# Side-chain replacements in a nanobody against ArdB

Target, bacterial ArdB: MANIVTAKIYGPAQKMRFLPYAFAEFYLQAENYVCSFMKKYAVGYDGGCWEYITYENGACAFIAPDGYQLTLPNYFDEPVSAKEAGIIVALYAYSHFCYVAFERGWQRVNETMAERYHTLRDFTETLPPESQSRIFRAID

Starting nanobody, numbered sequentially rather than by an antibody scheme: QLQLVESGGGLVQAGGSLRLSCTASGSIDFMGWFRQGPGKEREFVARIFWILGIAYYADSVKGRFTISRDNAKNTLYLQMNSLKSEDTAVYYCLAQPKGIVGDYVWGKGTRVTVSS

The two are predicted to dock like this:
Amino acid sequence: MANIVTAKIYGPAQKMRFLPYAFAEFYLQAENYVCSFMKKYAVGYDGGCWEYITYENGACAFIAPDGYQLTLPNYFDEPVSAKEAGIIVALYAYSHFCYVAFERGWQRVNETMAERYHTLRDFTETLPPESQSRIFRAID
Amino acid sequence: QLQLVESGGGLVQAGGSLRLSCTASGSIDFMGWFRQGPGKEREFVARIFWILGIAYYADSVKGRFTISRDNAKNTLYLQMNSLKSEDTAVYYCLAQPKGIVGDYVWGKGTRVTVSS
Repeated sequence: MANIVTAKIYGPAQKMRFLPYAFAEFYLQAENYVCSFMKKYAVGYDGGCWEYITYENGACAFIAPDGYQLTLPNYFDEPVSAKEAGIIVALYAYSHFCYVAFERGWQRVNETMAERYHTLRDFTETLPPESQSRIFRAID
Repeated sequence: QLQLVESGGGLVQAGGSLRLSCTASGSIDFMGWFRQGPGKEREFVARIFWILGIAYYADSVKGRFTISRDNAKNTLYLQMNSLKSEDTAVYYCLAQPKGIVGDYVWGKGTRVTVSS
């Protein structure tokens, strides 16, 4: 059970504490996934300084270096903030690695990825209506 | 409750082709195919991440099988070419309902028999 009461932001120096906590055995692959996702779908993305965040309900996500125009194969094509981009890519990553863990028979990792996804989805439902709408349409 | 309806199984000669279909009754995040051969454990064949359209294959079927989707019909396909006797199995469709990550629904399976 998570006991986090307030949001906490971690800088790049805490990457190797944050990523294993959030993504378990997939922590290196998660970094690669985020990079690939942003290169493909965030207009003009050329890297930058990422931050990491645990939200007040325990959800784990990213904060992108900037806001971006995000163009996705589901026809989502809108500007998103740095925090919105970070939530969107985290939701895609958790879903992806949850299924990969399922295929590999890694039951504990599968359960952790599912928990991370749903905790972040729950947090997203607490955001202002326009942010909530953009995020859910991006992952629709 | 998400439901999956599979079709397209049957008897085929080695070297032949079959196309399996799986239609989902609701929205999907991921779909894929598993198979279980005689006396073997169920194994992964192919999957597609529905939104992004990215496909993955087991090594044993790469180059011979192609997974695809039709969003309008909510249907997953598996085109199986150059079939071998070792492809004989019950093929199961699997799906993850949209927004319910970690929860999977299985089809009842469709039998594929490859004769020599």

Every structure and every effect on binding described here is a computed prediction, not a measurement.

## Trial 1: isoleucine 51 to asparagine

Predicted binding with asparagine 51 is far worse than that of the starting design, which remains the incumbent. The binder's Ile51 rests against target Asn74, Tyr92, Ile139 and Asp140, while the variant cannot be placed with confidence. A polar amide is probably a poor substitute for that hydrocarbon surface.

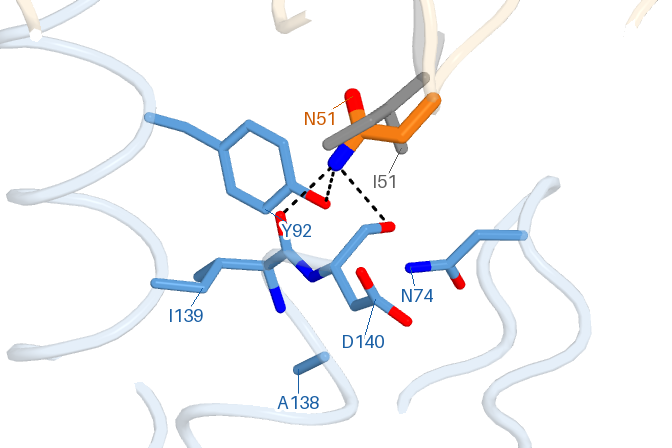
Isoleucine 51 (gray) to asparagine (orange), with target Asn74, Tyr92, Ile139 and Asp140 in blue. These views use one predicted model apiece and draw its polar contacts as dashes; the discussion ignores those that don't recur across predictions.

## Trial 2: leucine 52 to isoleucine

This replacement reduces predicted binding relative to the incumbent. Leu52 nestles against target Tyr41, Pro73 and Tyr92, but its isomer yields no reliable complex. Both are hydrophobic, so the position of the branch seems to matter.

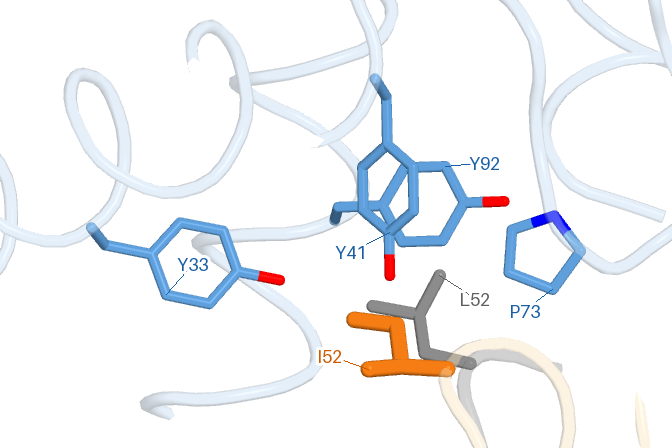
Leucine 52 to isoleucine, with target Tyr33, Tyr41, Pro73 and Tyr92.

## Trial 3: phenylalanine 30 to isoleucine

Isoleucine 30 makes a better predicted binder, and the new incumbent. Phe30 touches target Ser95, whereas Ile30 meets target Tyr99, and the binder's Phe34 gains contact with target Glu103. The smaller side chain may let this face of the nanobody settle more comfortably along the helix.

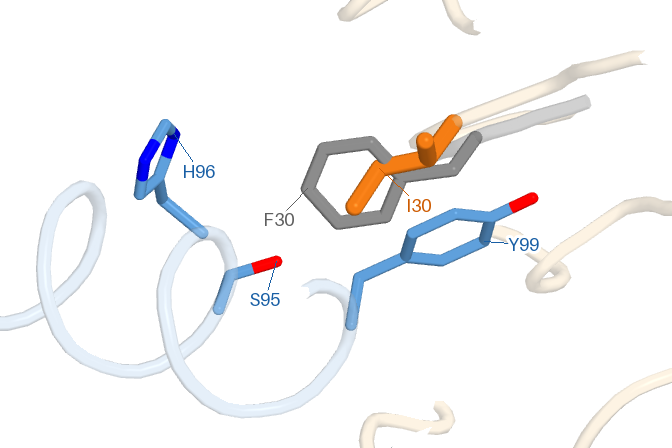
Phenylalanine 30 to isoleucine, with target Ser95, His96 and Tyr99.

## Trial 4: arginine 47 to tyrosine

Modelled with the target, the tyrosine 47 variant is seemingly a weaker binder. Arg47 lies against target Tyr99 and forms a salt bridge with target Glu103. Tyrosine keeps only the Tyr99 contact. Losing the charge pair probably outweighs a contact gained between binder Lys98 and target Asp140.

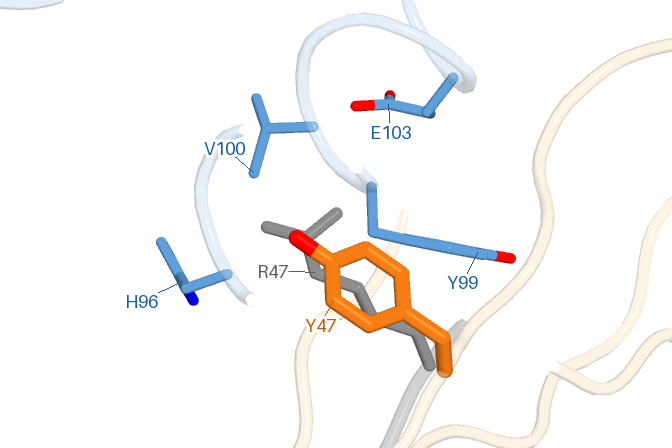
Arginine 47 to tyrosine, with target His96, Tyr99, Val100 and Glu103.

## Trial 5: tyrosine 104 to methionine

The computed outcome for methionine 104 is about flat, so tyrosine stays. Tyr104 touches target Tyr99 and Phe102 and hydrogen-bonds to the target's Asn110 and Cys98 backbone. Methionine loses both bonds but sits against target Cys98, Tyr99 and Phe102, while binder Gly32 gains a backbone hydrogen bond to Tyr99. The gains and losses may cancel.

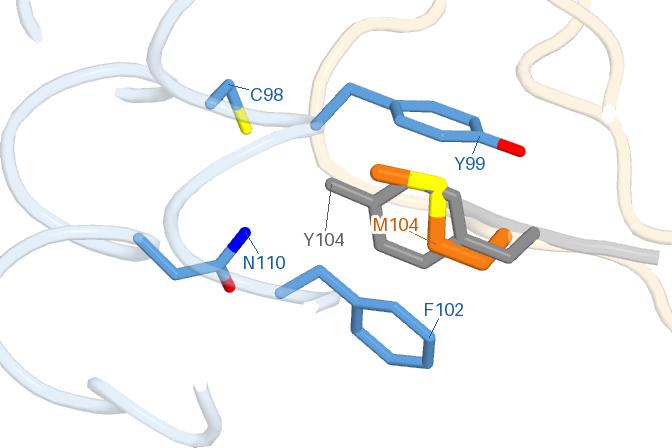
Tyrosine 104 to methionine, with target Cys98, Tyr99, Phe102 and Asn110.

## Trial 6: leucine 52 to glycine

The glycine 52 variant is predicted to perform far worse than the incumbent. Leu52 here contacts target Phe37, Tyr41, Pro73 and Tyr92, and without it no dependable binding arrangement emerges. Glycine presumably leaves this largely aromatic patch uncovered.

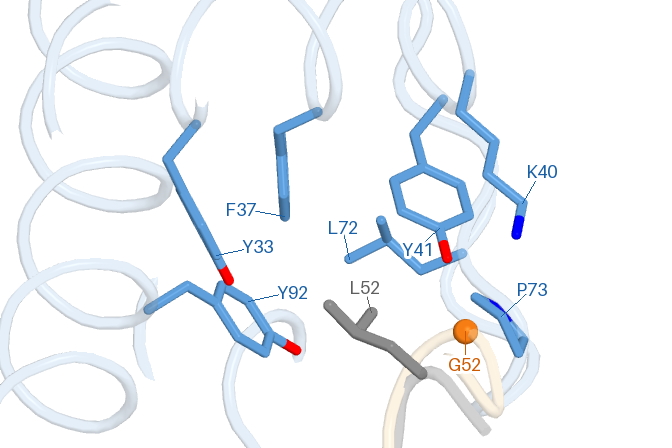
Leucine 52 to glycine, with target Phe37, Tyr41, Pro73 and Tyr92.

## Trial 7: isoleucine 51 to asparagine, glycine 102 to lysine

Predicted binding for this pair falls far below the incumbent's. Beforehand, Ile51 meets target Asn74, Tyr92 and Asp140, and Gly102 grazes target Cys98 and Ala114. Afterwards, the nanobody's placement is uncertain. Asparagine 51 is damaging alone in trial 1 and could explain the drop, leaving the lysine's effect unknown.

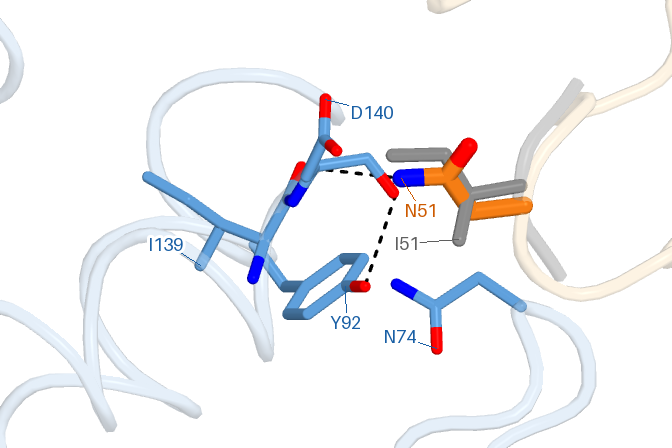
Isoleucine 51 to asparagine, with target Asn74, Tyr92, Ile139 and Asp140.

## Trial 8: phenylalanine 49 to histidine

Histidine 49 greatly improves predicted binding and joins Ile30 in the incumbent. Phe49 leans on target His96, while His49 leans on target Tyr92, which the binder's Ile51 and Leu52 also touch. A smaller, more polar ring may suit this spot, though one exchanged contact hardly explains so large a gain.

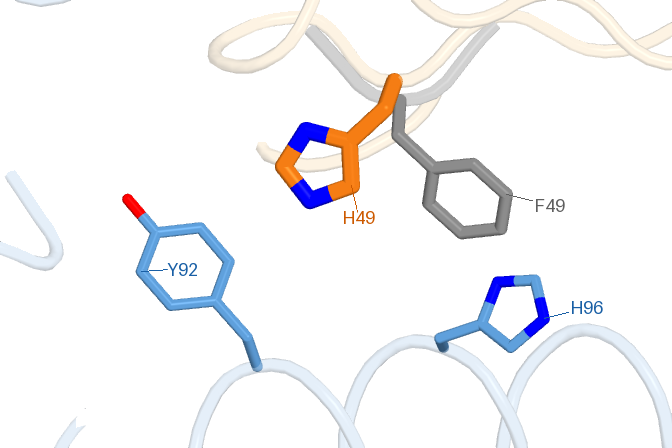
Phenylalanine 49 to histidine, with target Tyr92 and His96.

## Trial 9: leucine 52 to arginine

Arginine 52 gives a far worse predicted binder. It keeps leucine's contact with target Tyr92 but abandons Tyr41 and Pro73, instead hydrogen-bonding to the target backbone at Ile139 and Asp140. Binder Ile51 and Gln96 lose their contacts with target Tyr92 and Tyr99, respectively. Even a new salt bridge from binder Lys98 to target Asp140 apparently cannot repay the lost packing.

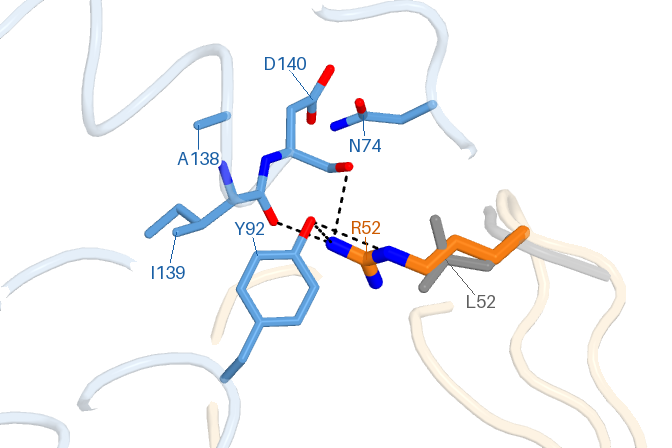
Leucine 52 to arginine, with the old binder laid onto the new pose beside target Asn74, Tyr92, Ile139 and Asp140.

## Trial 10: glycine 99 to aspartate, glycine 102 to leucine

The computed outcome for these two replacements is negative for binding. Both glycines only brush the target, whereas Asp99 forms a salt bridge with target Arg121 and Leu102 reaches target Asn110 and Ala114. Hydrogen bonds appear elsewhere too, but binder Val101 loses its packing against target Ser95, as does binder Tyr104 against target Tyr99. The added bulk may shift the loop, though neither replacement can be singled out.

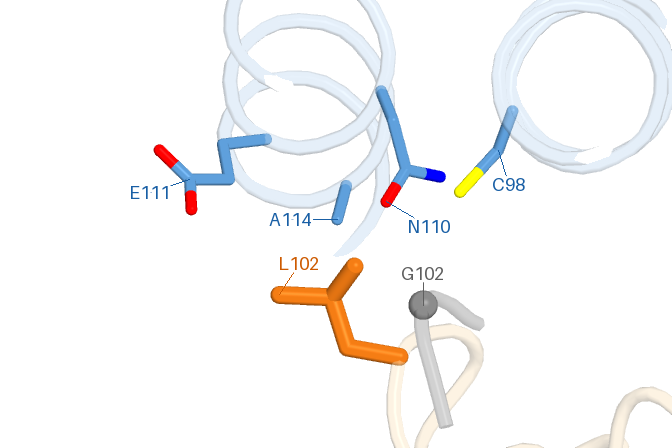
Glycine 102 to leucine, with target Cys98, Asn110, Glu111 and Ala114.

## Trial 11: glutamine 96 to phenylalanine

In the modelled complex, the phenylalanine 96 variant appears to be a weaker binder. Gln96 hydrogen-bonds to target Ser95 and touches target Tyr99. Phenylalanine retains only the Tyr99 contact, suggesting that letting go of Ser95 has a cost.

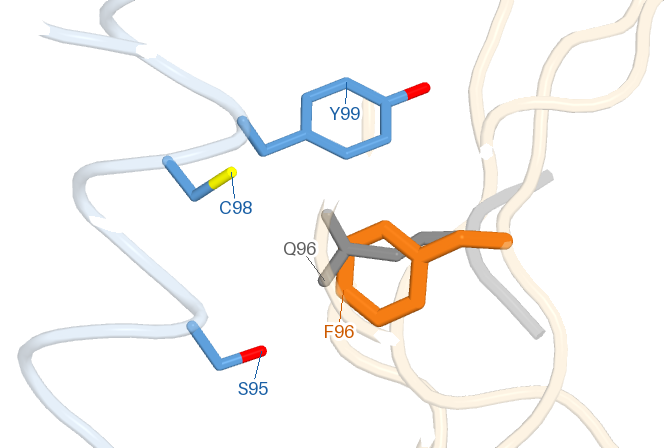
Glutamine 96 to phenylalanine, with target Ser95, Cys98 and Tyr99.

## Trial 12: leucine 52 to asparagine, tyrosine 104 to alanine

This variant is expected to perform far worse than the incumbent. It gives up the leucine that covers target Tyr41, Pro73 and Tyr92, along with the tyrosine that engages target Cys98, Tyr99, Phe102 and Asn110. No trustworthy complex results, and either loss or both could be responsible.

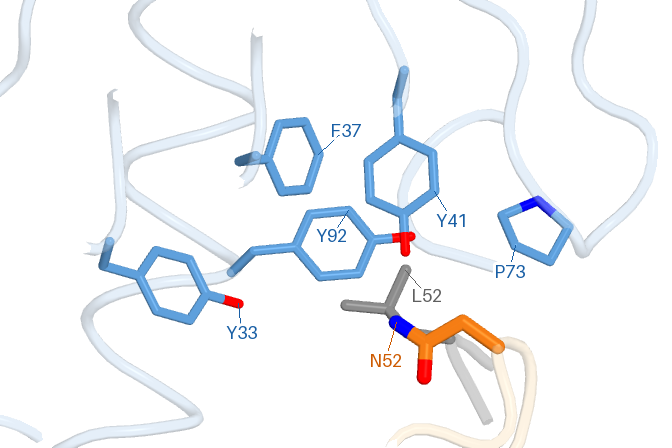
Leucine 52 to asparagine, with the variant laid onto the earlier design's pose beside target Phe37, Tyr41, Pro73 and Tyr92.

## Trial 13: glutamine 96 to isoleucine

Predicted binding with isoleucine 96 is far worse than the incumbent's. Like phenylalanine, it touches target Tyr99 but lacks glutamine's hydrogen bond to target Ser95. Branching beside the backbone may fit poorly, but the contacts do not explain the steeper fall.

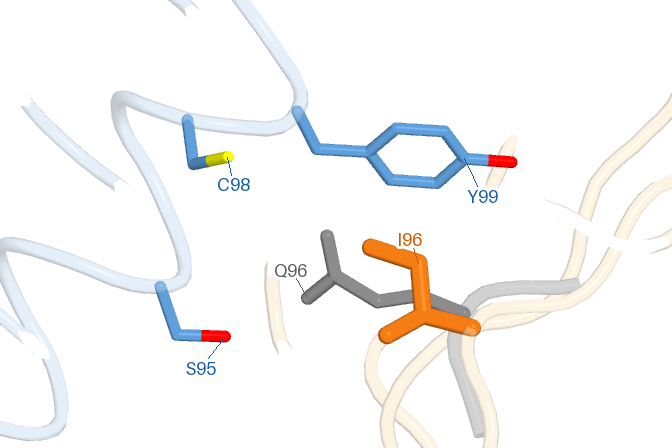
Glutamine 96 to isoleucine, with target Ser95, Cys98 and Tyr99.

## Trial 14: isoleucine 100 to tyrosine

Tyrosine 100 does essentially nothing to predicted binding, and the incumbent stands. Old and new side chains both merely skim target His118, so this position probably contributes little. Binder Gly32 gains a backbone hydrogen bond to target Tyr99, without evident benefit.

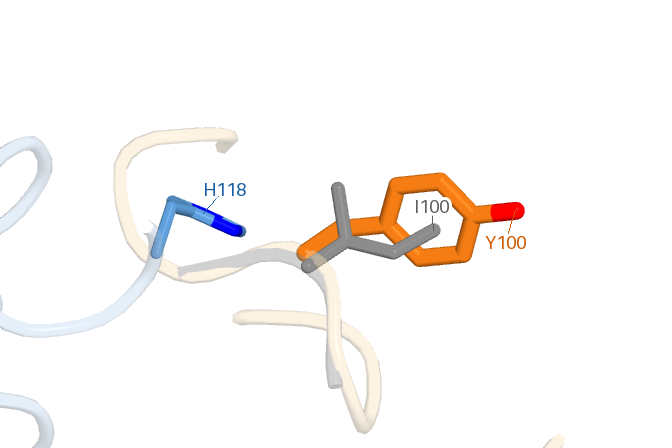
Isoleucine 100 to tyrosine, with target His118.

## Trial 15: leucine 52 to glycine, glycine 102 to serine

Together these make a far worse predicted binder. Leu52's hold on target Tyr41, Pro73 and Tyr92 and Gly102's faint contact with target Cys98 and Ala114 give way to an uncertain placement. Glycine 52 alone does similar harm in trial 6, so the serine need not be at fault.

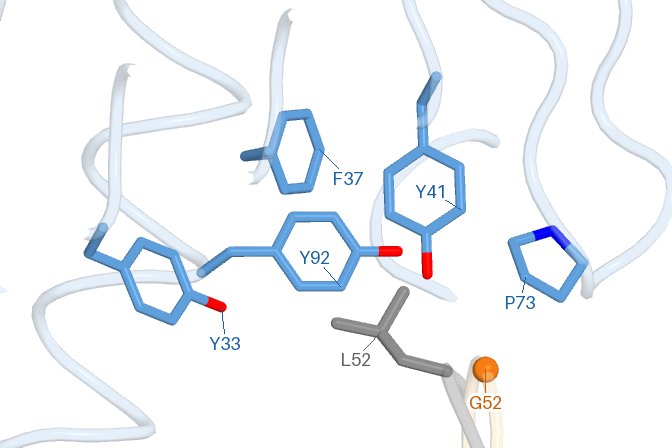
Leucine 52 to glycine, with target Tyr33, Phe37, Tyr41, Pro73 and Tyr92.

## Trial 16: glutamine 96 to methionine, isoleucine 100 to arginine

Modelled with the target, this variant is seemingly a stronger binder, and it becomes the incumbent. Met96 trades glutamine's hydrogen bond to target Ser95 for packing against it, and still touches target Tyr99. Arg100, like isoleucine, scarcely reaches target His118. Elsewhere, binder Gly32 gains a backbone hydrogen bond to target Tyr99, and binder Tyr104 settles against target Asn110.

Methionine is unbranched and flexible like glutamine, which may let it fit where phenylalanine and isoleucine do not. Neither replacement is tested alone, however, so the credit belongs to the pair.

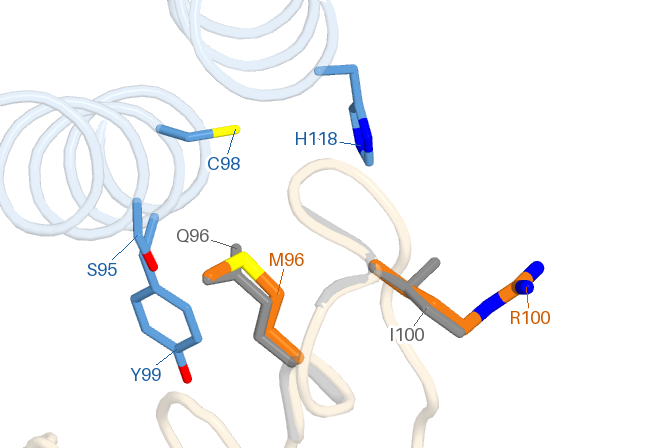
Glutamine 96 to methionine and isoleucine 100 to arginine, with target Ser95, Cys98, Tyr99 and His118.

## What ArdB wants from a binder

The best design carries phenylalanine 30 to isoleucine, phenylalanine 49 to histidine, glutamine 96 to methionine and isoleucine 100 to arginine. It is predicted to bind far better than the start, with a confidently modelled interface.

Its sequence: QLQLVESGGGLVQAGGSLRLSCTASGSIDIMGWFRQGPGKEREFVARIHWILGIAYYADSVKGRFTISRDNAKNTLYLQMNSLKSEDTAVYYCLAMPKGRVGDYVWGKGTRVTVSS

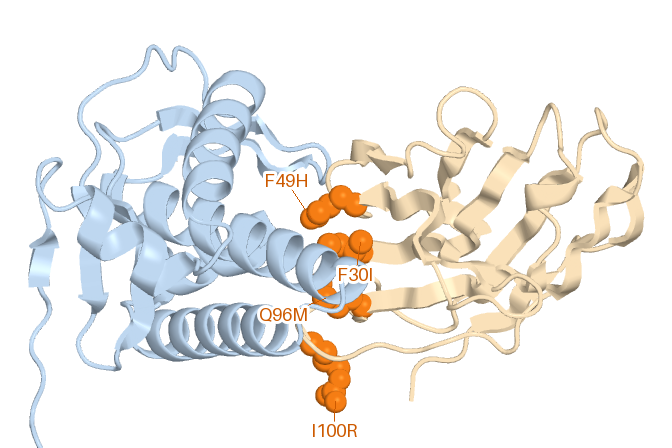
The whole final complex, with ArdB pale blue, the nanobody pale orange and the side chains that differ from the start as orange spheres.

Around target Tyr92, the predictions favor closely fitted hydrophobic side chains on the binder: isoleucine at 51 and leucine at 52, with histidine rather than phenylalanine at 49. They disfavor asparagine at 51 and glycine, arginine or even isoleucine at 52.

Along the target helix from Ser95 to Glu103, they favor a binder with aliphatic isoleucine at 30, positively charged arginine at 47, and an unbranched side chain at 96 that reaches both target Ser95 and Tyr99. Phenylalanine and isoleucine at 96 are best avoided. The binder's Leu94, Val101 and Trp106 add hydrophobic packing, though none is varied here.

Binder position 104 accepts tyrosine or methionine, and position 100 looks tolerant. Glycines 99 and 102 are safest kept, although they are only replaced in double variants. Extra salt bridges and hydrogen bonds do not rescue predicted binding in the variants that give up existing packing to make them.